# Nanobody mutations at the surface of a C2 domain-containing protein

Target, a C2 domain-containing protein from Artiodactyla: MELERKRRGEKFADKKPKVQLAISYKDAKLTILVKHMKNIHLPDGSAPSAHVEFYLLPYPSEARRRKTKSVPKCTDPTYNEIVVYDEVTELQGHVLMLIVKSKTTFVGAINIQLCSVTLNEEKWYPLGNSII

Starting nanobody (VHH): DVQLQESGGGLVQAGGSLRLSCAASGSILSLVVVGWWRQAPGKEREFVARILLRNNISLADSVKGRFTISIDSAENTLALQMNRLKPEDTAVYYCFAFRLQDYWGQGTQVTVSS

In silico complex, binder last:
């Protein structure tokens, strides 16, 4: 019992942070459904109050930044929110930059090459330790 | 904050070449987008070239085949090699970078005489 509990604890501590998205593209509109995250932590290991920020590269601007709501003190938050970019006339050459923050503190990030995405599919994406 | 400083501008005859450099105050490899924009008198600033995520290069159609953009990681600079210059390339050239916000240099004048 004690050994199994330690092994389970070590397994959970080794799980990588990730975010679940569904990406769709129709009529020059890019739509991102932000569903869930798992295993996200602040640098000190505590539960973040996380939100997700998006930029659409290569032409990022603060006016085109999109954000989700924040979910307080949760390592496995649920959002079920939609983020939309209009006037996206092609996916080739575009990168969706996704950054997870707790207030101003960085939690994780991923850059998604949009031409490589399977559209209309819910998928888990691993979160990395830096935006580049 | 990132500070950008351009150099290498000047006067050159049509058909000639210039190499622009942009020095960055922080690591240039940490920047998500780096690039060059230009603005001719009385016109809006226009895209010239960029590097996305260190390796995805794009150039404006008007400069393809003539201009090359590159990063010199040892010198921590962004470069724009401009060959076969034309009078219509005359502009102020701005270094641009993005990491969570936009950063612009002060610009360097390029003048191409006929």
């Amino acid at each position: 019992m004690e050994l199994e509990r330690k092994r389970r604890g070590e397994k959970f501590a080794d799980k990588k942070p990730k975010v679940q998205l569904a990406i769709s593209y129709k009529d020059a509109k890019l739509t991102i459904l932000v569903k869930h995250m798992k295993n996200i932590h602040l640098p000190d290991g505590s539960a973040p109050s996380a939100h997700v920020e998006f930029y659409l590269l290569p032409y990022p601007s603060e006016a085109r930044r999109r954000k989700t709501k924040s979910v307080p003190k949760c390592t496995d938050p649920t959002y079920n929110e939609i983020v939309v970019y209009d006037e996206v006339t092609e996916l080739q050459g575009h990168v969706l930059m996704l950054i997870v923050k707790s207030k101003t503190t960085f939690v994780g990030a991923i850059n998604i090459q949009l031409c490589s995405v399977t559209l209309n599919e819910e998928k888990w994406y691993p979160l990395g330790n830096s935006i580049i | 904050d990132v500070q950008l400083q351009e150099s290498g501008g000047g006067l050159v005859q049509a058909g000639g070449s210039l190499r622009l450099s942009c020095a960055a105050s922080g690591s240039i490899l940490s920047l998500v987008v780096v690039g060059w924009w230009r603005q001719a008198p009385g016109k809006e600033r226009e895209f010239v070239a960029r590097i996305l995520l260190r390796n995805n290069i794009s150039l404006a159609d008007s400069v393809k085949g003539r201009f090359t953009i590159s990063i010199d990681s040892a010198e921590n600079t962004l470069a724009l090699q401009m060959n076969r210059l034309k009078p219509e390339d005359t502009a102020v050239y701005y270094c641009f970078a993005f990491r969570l916000q936009d950063y612009w240099g002060q610009g360097t004048q390029v003048t191409v005489s006929s």

The site on the target was largely hydrophobic. It comprised Tyr55, Leu57, Val95, Met97, Ile99, Asn111 and Gln113 in strands, and Pro58, Tyr59, Pro60, Gly93, Ile131 and Ile132 in loops. Residues were numbered sequentially along each chain, not by an antibody scheme.

All structures and binding outcomes were computed, not measured. Every mutation was made in the binder and compared with the incumbent, the best design up to that point, which initially was the starting nanobody.

## Contacts across the three CDRs

The mutation p.Arg50Tyr replaced a CDR2 arginine that rested against target Pro58. Predicted affinity fell sharply. The mutant could not be placed reliably on the target, perhaps because a rigid ring fitted poorly where a flexible, charged chain had been.

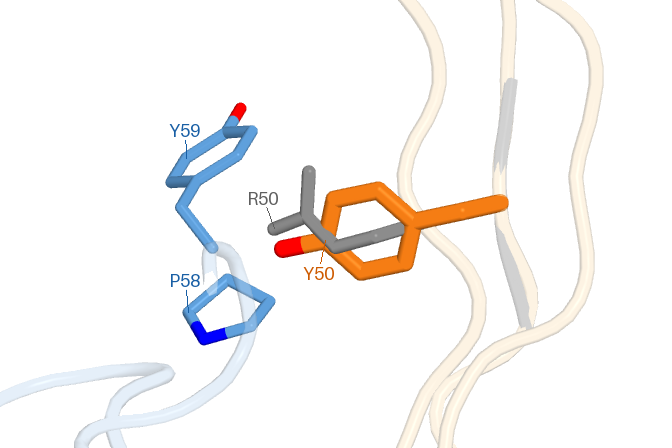
Binder p.Arg50Tyr overlaid on the earlier pose near target Pro58 and Tyr59, with the old side chain gray, the new one orange and target residues blue. Throughout, dashed lines are the polar contacts of just the one model drawn; the discussion ignores those that don't recur across predictions.

In CDR1, p.Leu31Ile altered a residue that only grazed target Ile132. According to the prediction, this mutant bound less well than the incumbent. Its docking was uncertain, and so marginal an original contact did not explain the loss.

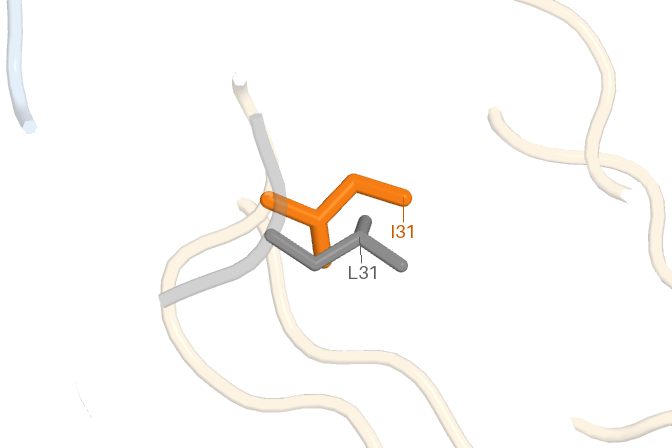
Binder p.Leu31Ile, with no target residue near enough to be drawn.

In CDR3, p.Phe98Ile removed a ring that lay against target Tyr55, Leu57, Pro60 and Met97. The predicted outcome was a large loss of affinity. No dependable binding geometry emerged, suggesting that a smaller, branched side chain could not cover this patch.

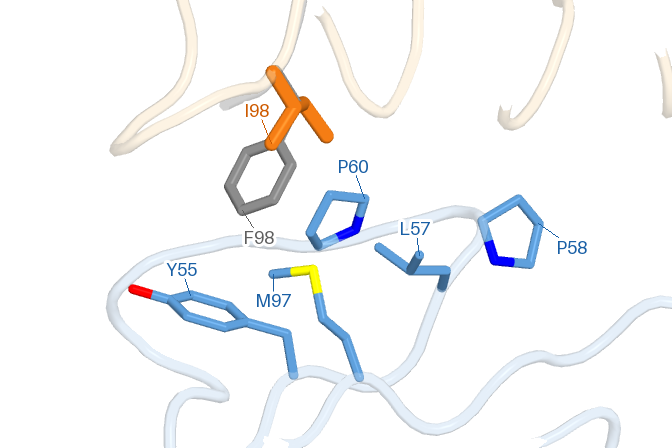
Binder p.Phe98Ile overlaid on the earlier pose, with target Tyr55, Leu57, Pro58, Pro60 and Met97.

## The edge around target Ile132

The mutation p.Ser30Gly removed a CDR1 side chain that lightly brushed target Ile132. In the model, it likely tied with the incumbent on binding. Glycine kept the faint contact, so the serine hydroxyl seemed dispensable.

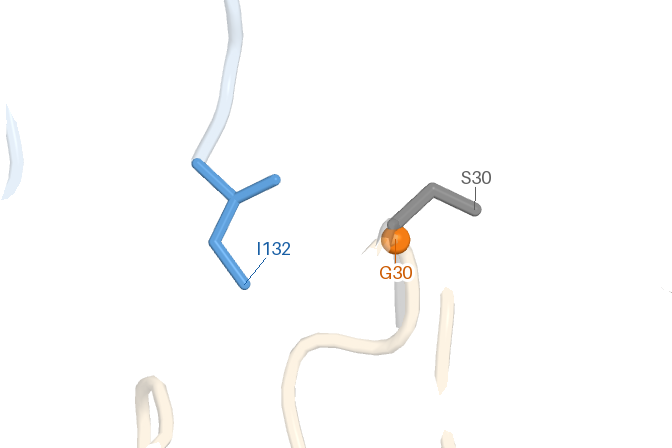
Binder p.Ser30Gly beside target Ile132.

The same serine, at the fringe of target Ile132, became long and cationic in p.Ser30Arg. This produced about equivalent predicted binding. Arginine also just skimmed Ile132, probably leaving its charge in solvent.

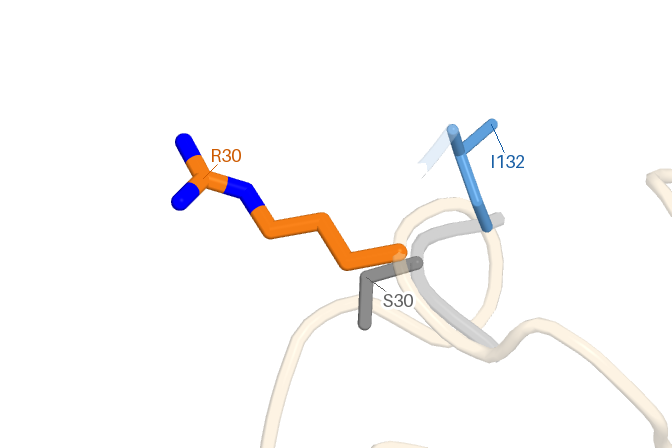
Binder p.Ser30Arg beside target Ile132.

In CDR2, p.Arg54Tyr replaced an arginine that leaned on target Ile132. Taken on its own, the mutation appeared to strongly disfavor binding in the model. The complex was poorly defined, and either the arginine's flexibility or its charge may have been missed.

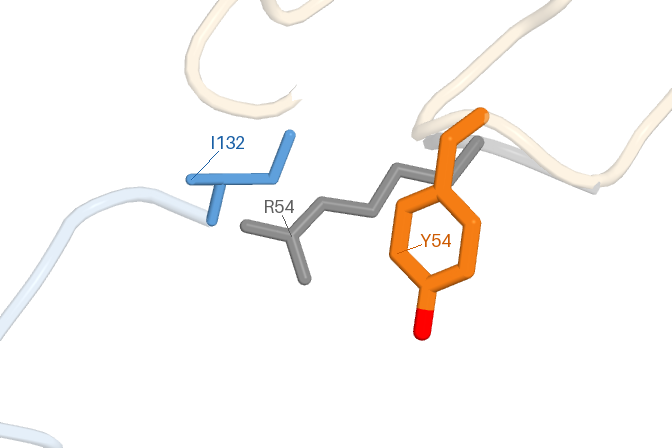
Binder p.Arg54Tyr overlaid on the earlier pose beside target Ile132.

## CDR3 against the strands and target Ile131

The mutation p.Phe98Leu put an aliphatic side chain in place of the ring contacting target Tyr55, Leu57, Pro60 and Met97. Predicted affinity went down, and the mutant's placement was unreliable. Hydrophobicity alone was apparently insufficient here.

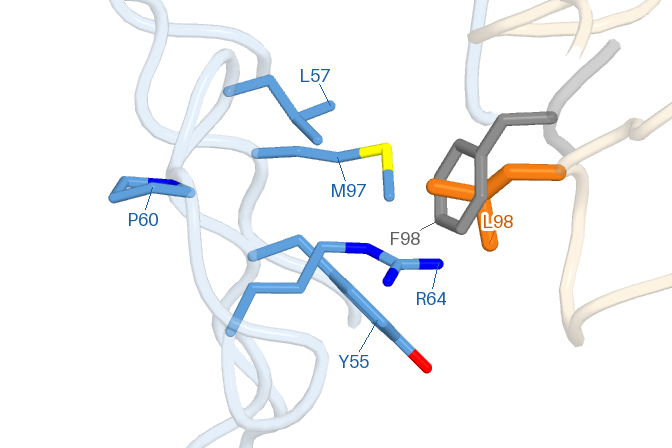
Binder p.Phe98Leu with target Tyr55, Leu57, Pro60, Arg64 and Met97.

With p.Phe98Val, a still shorter side chain faced that same target patch. The mutant was predicted to bind far worse than the incumbent. It found no convincing orientation, consistent with valine lacking the reach and flat surface of a ring.

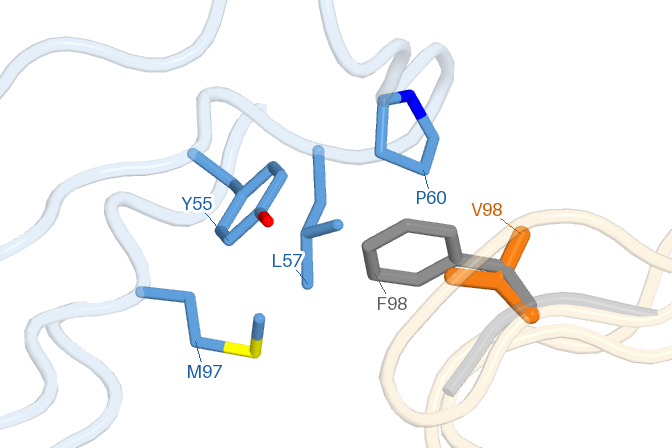
Binder p.Phe98Val overlaid on the earlier pose, with target Tyr55, Leu57, Pro60 and Met97.

Next door, p.Arg99Met removed the charge from a residue lying against target Ile131. The predicted outcome was essentially no change in affinity. Methionine retained the contact, and binder Leu100 gained packing against target Tyr55. Ile131 probably needed only the nonpolar stretch that arginine and methionine share.

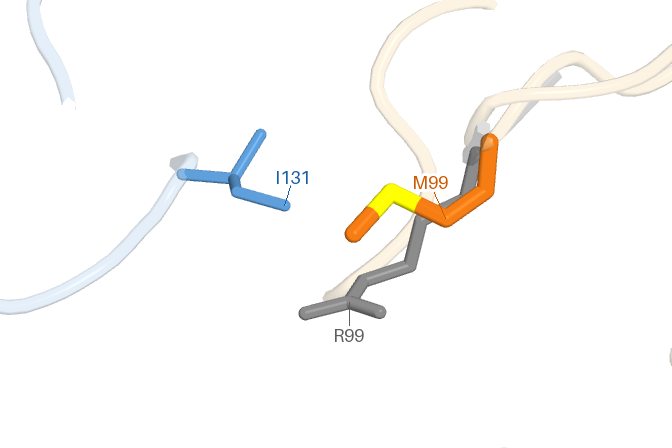
Binder p.Arg99Met beside target Ile131.

## CDR1 between target Ile132 and Pro58

The mutation p.Ser30Met placed a longer, nonpolar chain where serine had grazed target Ile132. Against the incumbent, it likely tied on modelled binding. Methionine made fuller contact with Ile132, but added packing at this edge seemed to count for little.

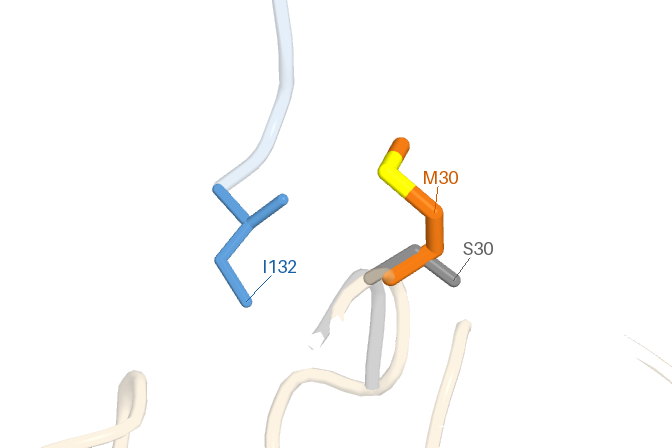
Binder p.Ser30Met beside target Ile132.

The mutation p.Leu31Asp made an acidic residue of the leucine that brushed target Ile132. It produced looser predicted binding than the incumbent, and the docking was ambiguous. Because isoleucine had also lost ground, leucine's particular shape may have supported the loop, although the contacts did not show this.

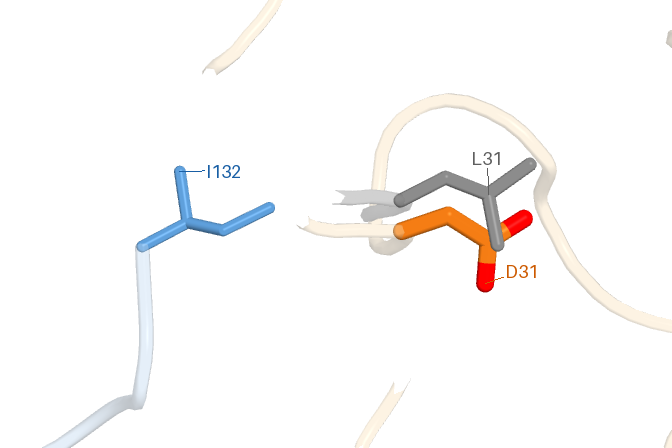
Binder p.Leu31Asp near target Ile132.

The mutation p.Val33Ile added a carbon to a side chain that only just reached target Leu57, Pro58 and Pro60. Taken on its own, it appeared to favor binding in the model, and the mutant became the incumbent. Isoleucine sat firmly against Pro58, plausibly closing a small gap. Binder Leu100 also gained packing against target Tyr55, but this had occurred without benefit in p.Arg99Met.

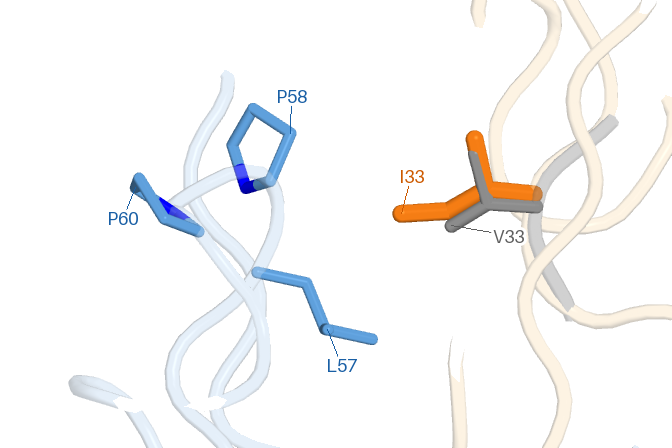
Binder p.Val33Ile with target Leu57, Pro58 and Pro60.

## The target surface around Tyr55 and Pro58

With binder Ile33 carried forward, p.Arg50Met replaced the arginine resting on target Pro58. Predicted affinity dropped steeply, and the mutant had no well-defined position. Methionine kept a flexible chain yet fared as poorly as tyrosine had, which pointed to a role for arginine's charged tip that the Pro58 contact did not explain.

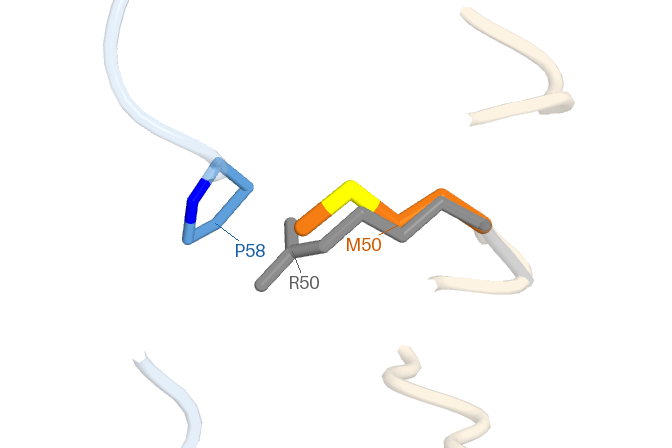
Binder p.Arg50Met overlaid on the earlier pose beside target Pro58.

The mutation p.Phe98Ile was repeated in this background, where the ring touched target Tyr55, Leu57, Ser61 and Met97. According to the prediction, the mutant bound far worse than the incumbent. Its placement was again uncertain, so Ile33 apparently could not compensate for the missing ring.

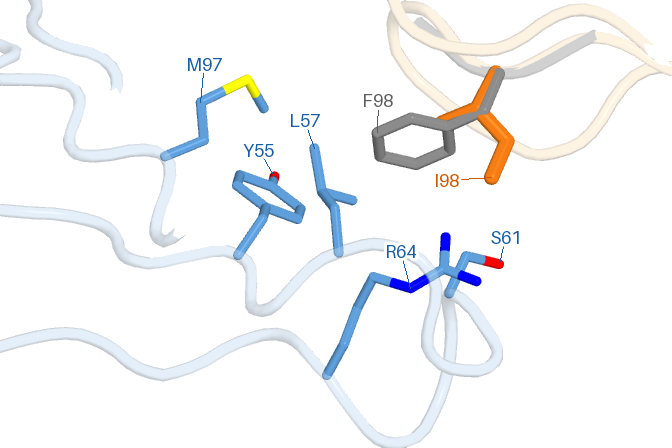
Binder p.Phe98Ile overlaid on the earlier pose, with target Tyr55, Leu57, Ser61, Arg64 and Met97.

Likewise, p.Phe98Leu was retested against those same target residues. The predicted outcome was a large loss of affinity, with no trustworthy model of the complex. Different branching evidently did not make up for lost aromatic surface.

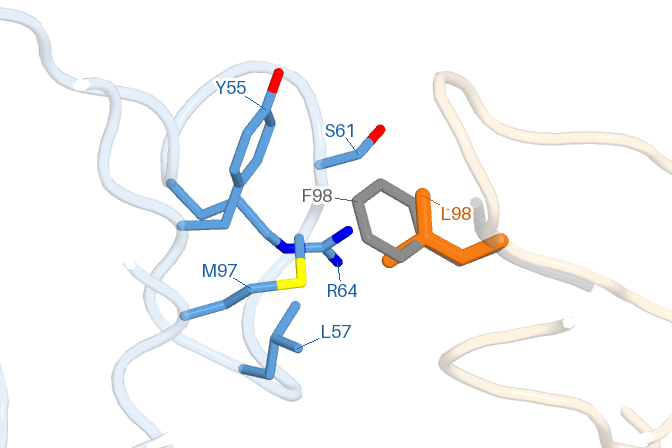
Binder p.Phe98Leu overlaid on the earlier pose, with target Tyr55, Leu57, Ser61, Arg64 and Met97.

The mutation p.Phe98Trp enlarged the ring that contacted target Tyr55, Leu57, Ser61 and Met97. It likely beat the incumbent on predicted binding by a wide margin, and the mutant took its place. Tryptophan kept Tyr55, Leu57 and Met97 and met Pro60 instead of Ser61. Its broad indole probably covered the hydrophobic patch more completely, in keeping with the losses for every smaller residue tried.

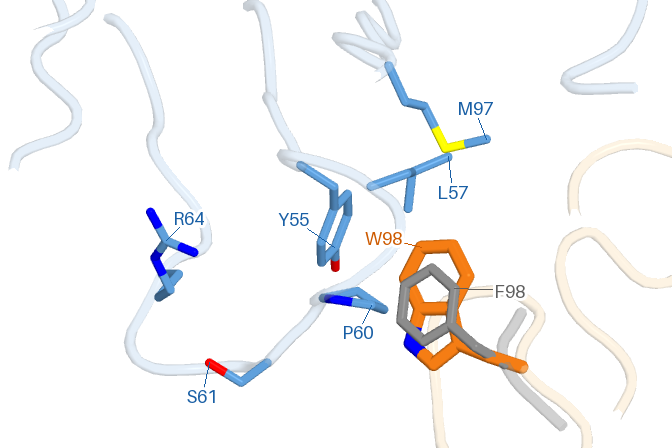
Binder p.Phe98Trp with target Tyr55, Leu57, Pro60, Ser61, Arg64 and Met97.

On the incumbent carrying Ile33 and Trp98, p.Leu100Lys introduced a positive charge where CDR3 leucine contacted target Tyr55 and Ile131. It produced much looser predicted binding. Lysine still touched Ile131 but lost the packing on Tyr55 and lay close to target Lys101. Charge repulsion and lost packing probably outweighed a contact gained between binder Val32 and target Leu57.

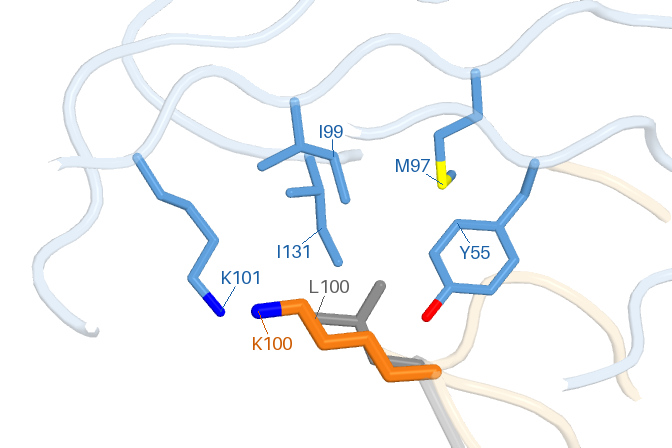
Binder p.Leu100Lys with target Tyr55, Met97, Ile99, Lys101 and Ile131.

## The whole interface

The best design carried p.Val33Ile and p.Phe98Trp. It was predicted to bind far better than the starting nanobody, with a confidently modelled interface.

Final sequence: DVQLQESGGGLVQAGGSLRLSCAASGSILSLVIVGWWRQAPGKEREFVARILLRNNISLADSVKGRFTISIDSAENTLALQMNRLKPEDTAVYYCFAWRLQDYWGQGTQVTVSS

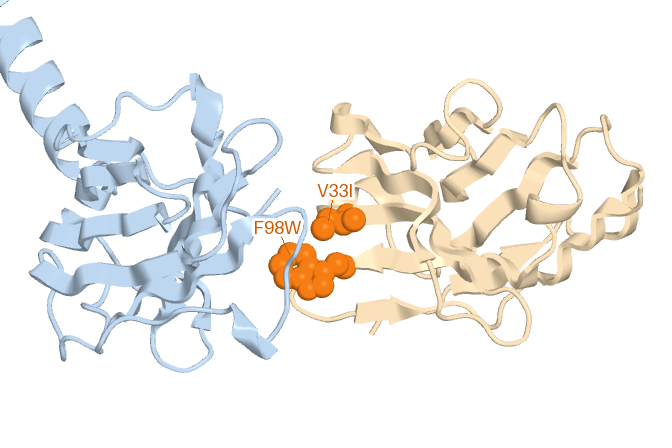
The final complex, with the target pale blue, the binder pale orange and the side chains changed by p.Val33Ile and p.Phe98Trp as orange spheres.

The predictions favored broad, close-fitting hydrophobic coverage of this target. Binder position 98 called for a large aromatic, preferably tryptophan, over target Tyr55, Leu57, Pro60 and Met97. Position 33 did better with isoleucine, which reached target Pro58 and Pro60, and position 100 favored leucine over lysine against target Tyr55 and Ile131.

Binder Arg50, Arg54 and Leu31 were best retained, although their contacts did not fully explain why. Binder Val32 (on target Met97 and Ile131), Leu52 (on target Leu57) and Leu53 (on target Val95, Asn111 and Ile132) completed the interface but were not varied. Position 30 tolerated small, charged and nonpolar residues, and position 99 accepted arginine or methionine.

The predictions argued against smaller aliphatic residues at binder position 98, replacement of the CDR2 arginines even by hydrophobic residues, and a positive charge at position 100 beside target Lys101.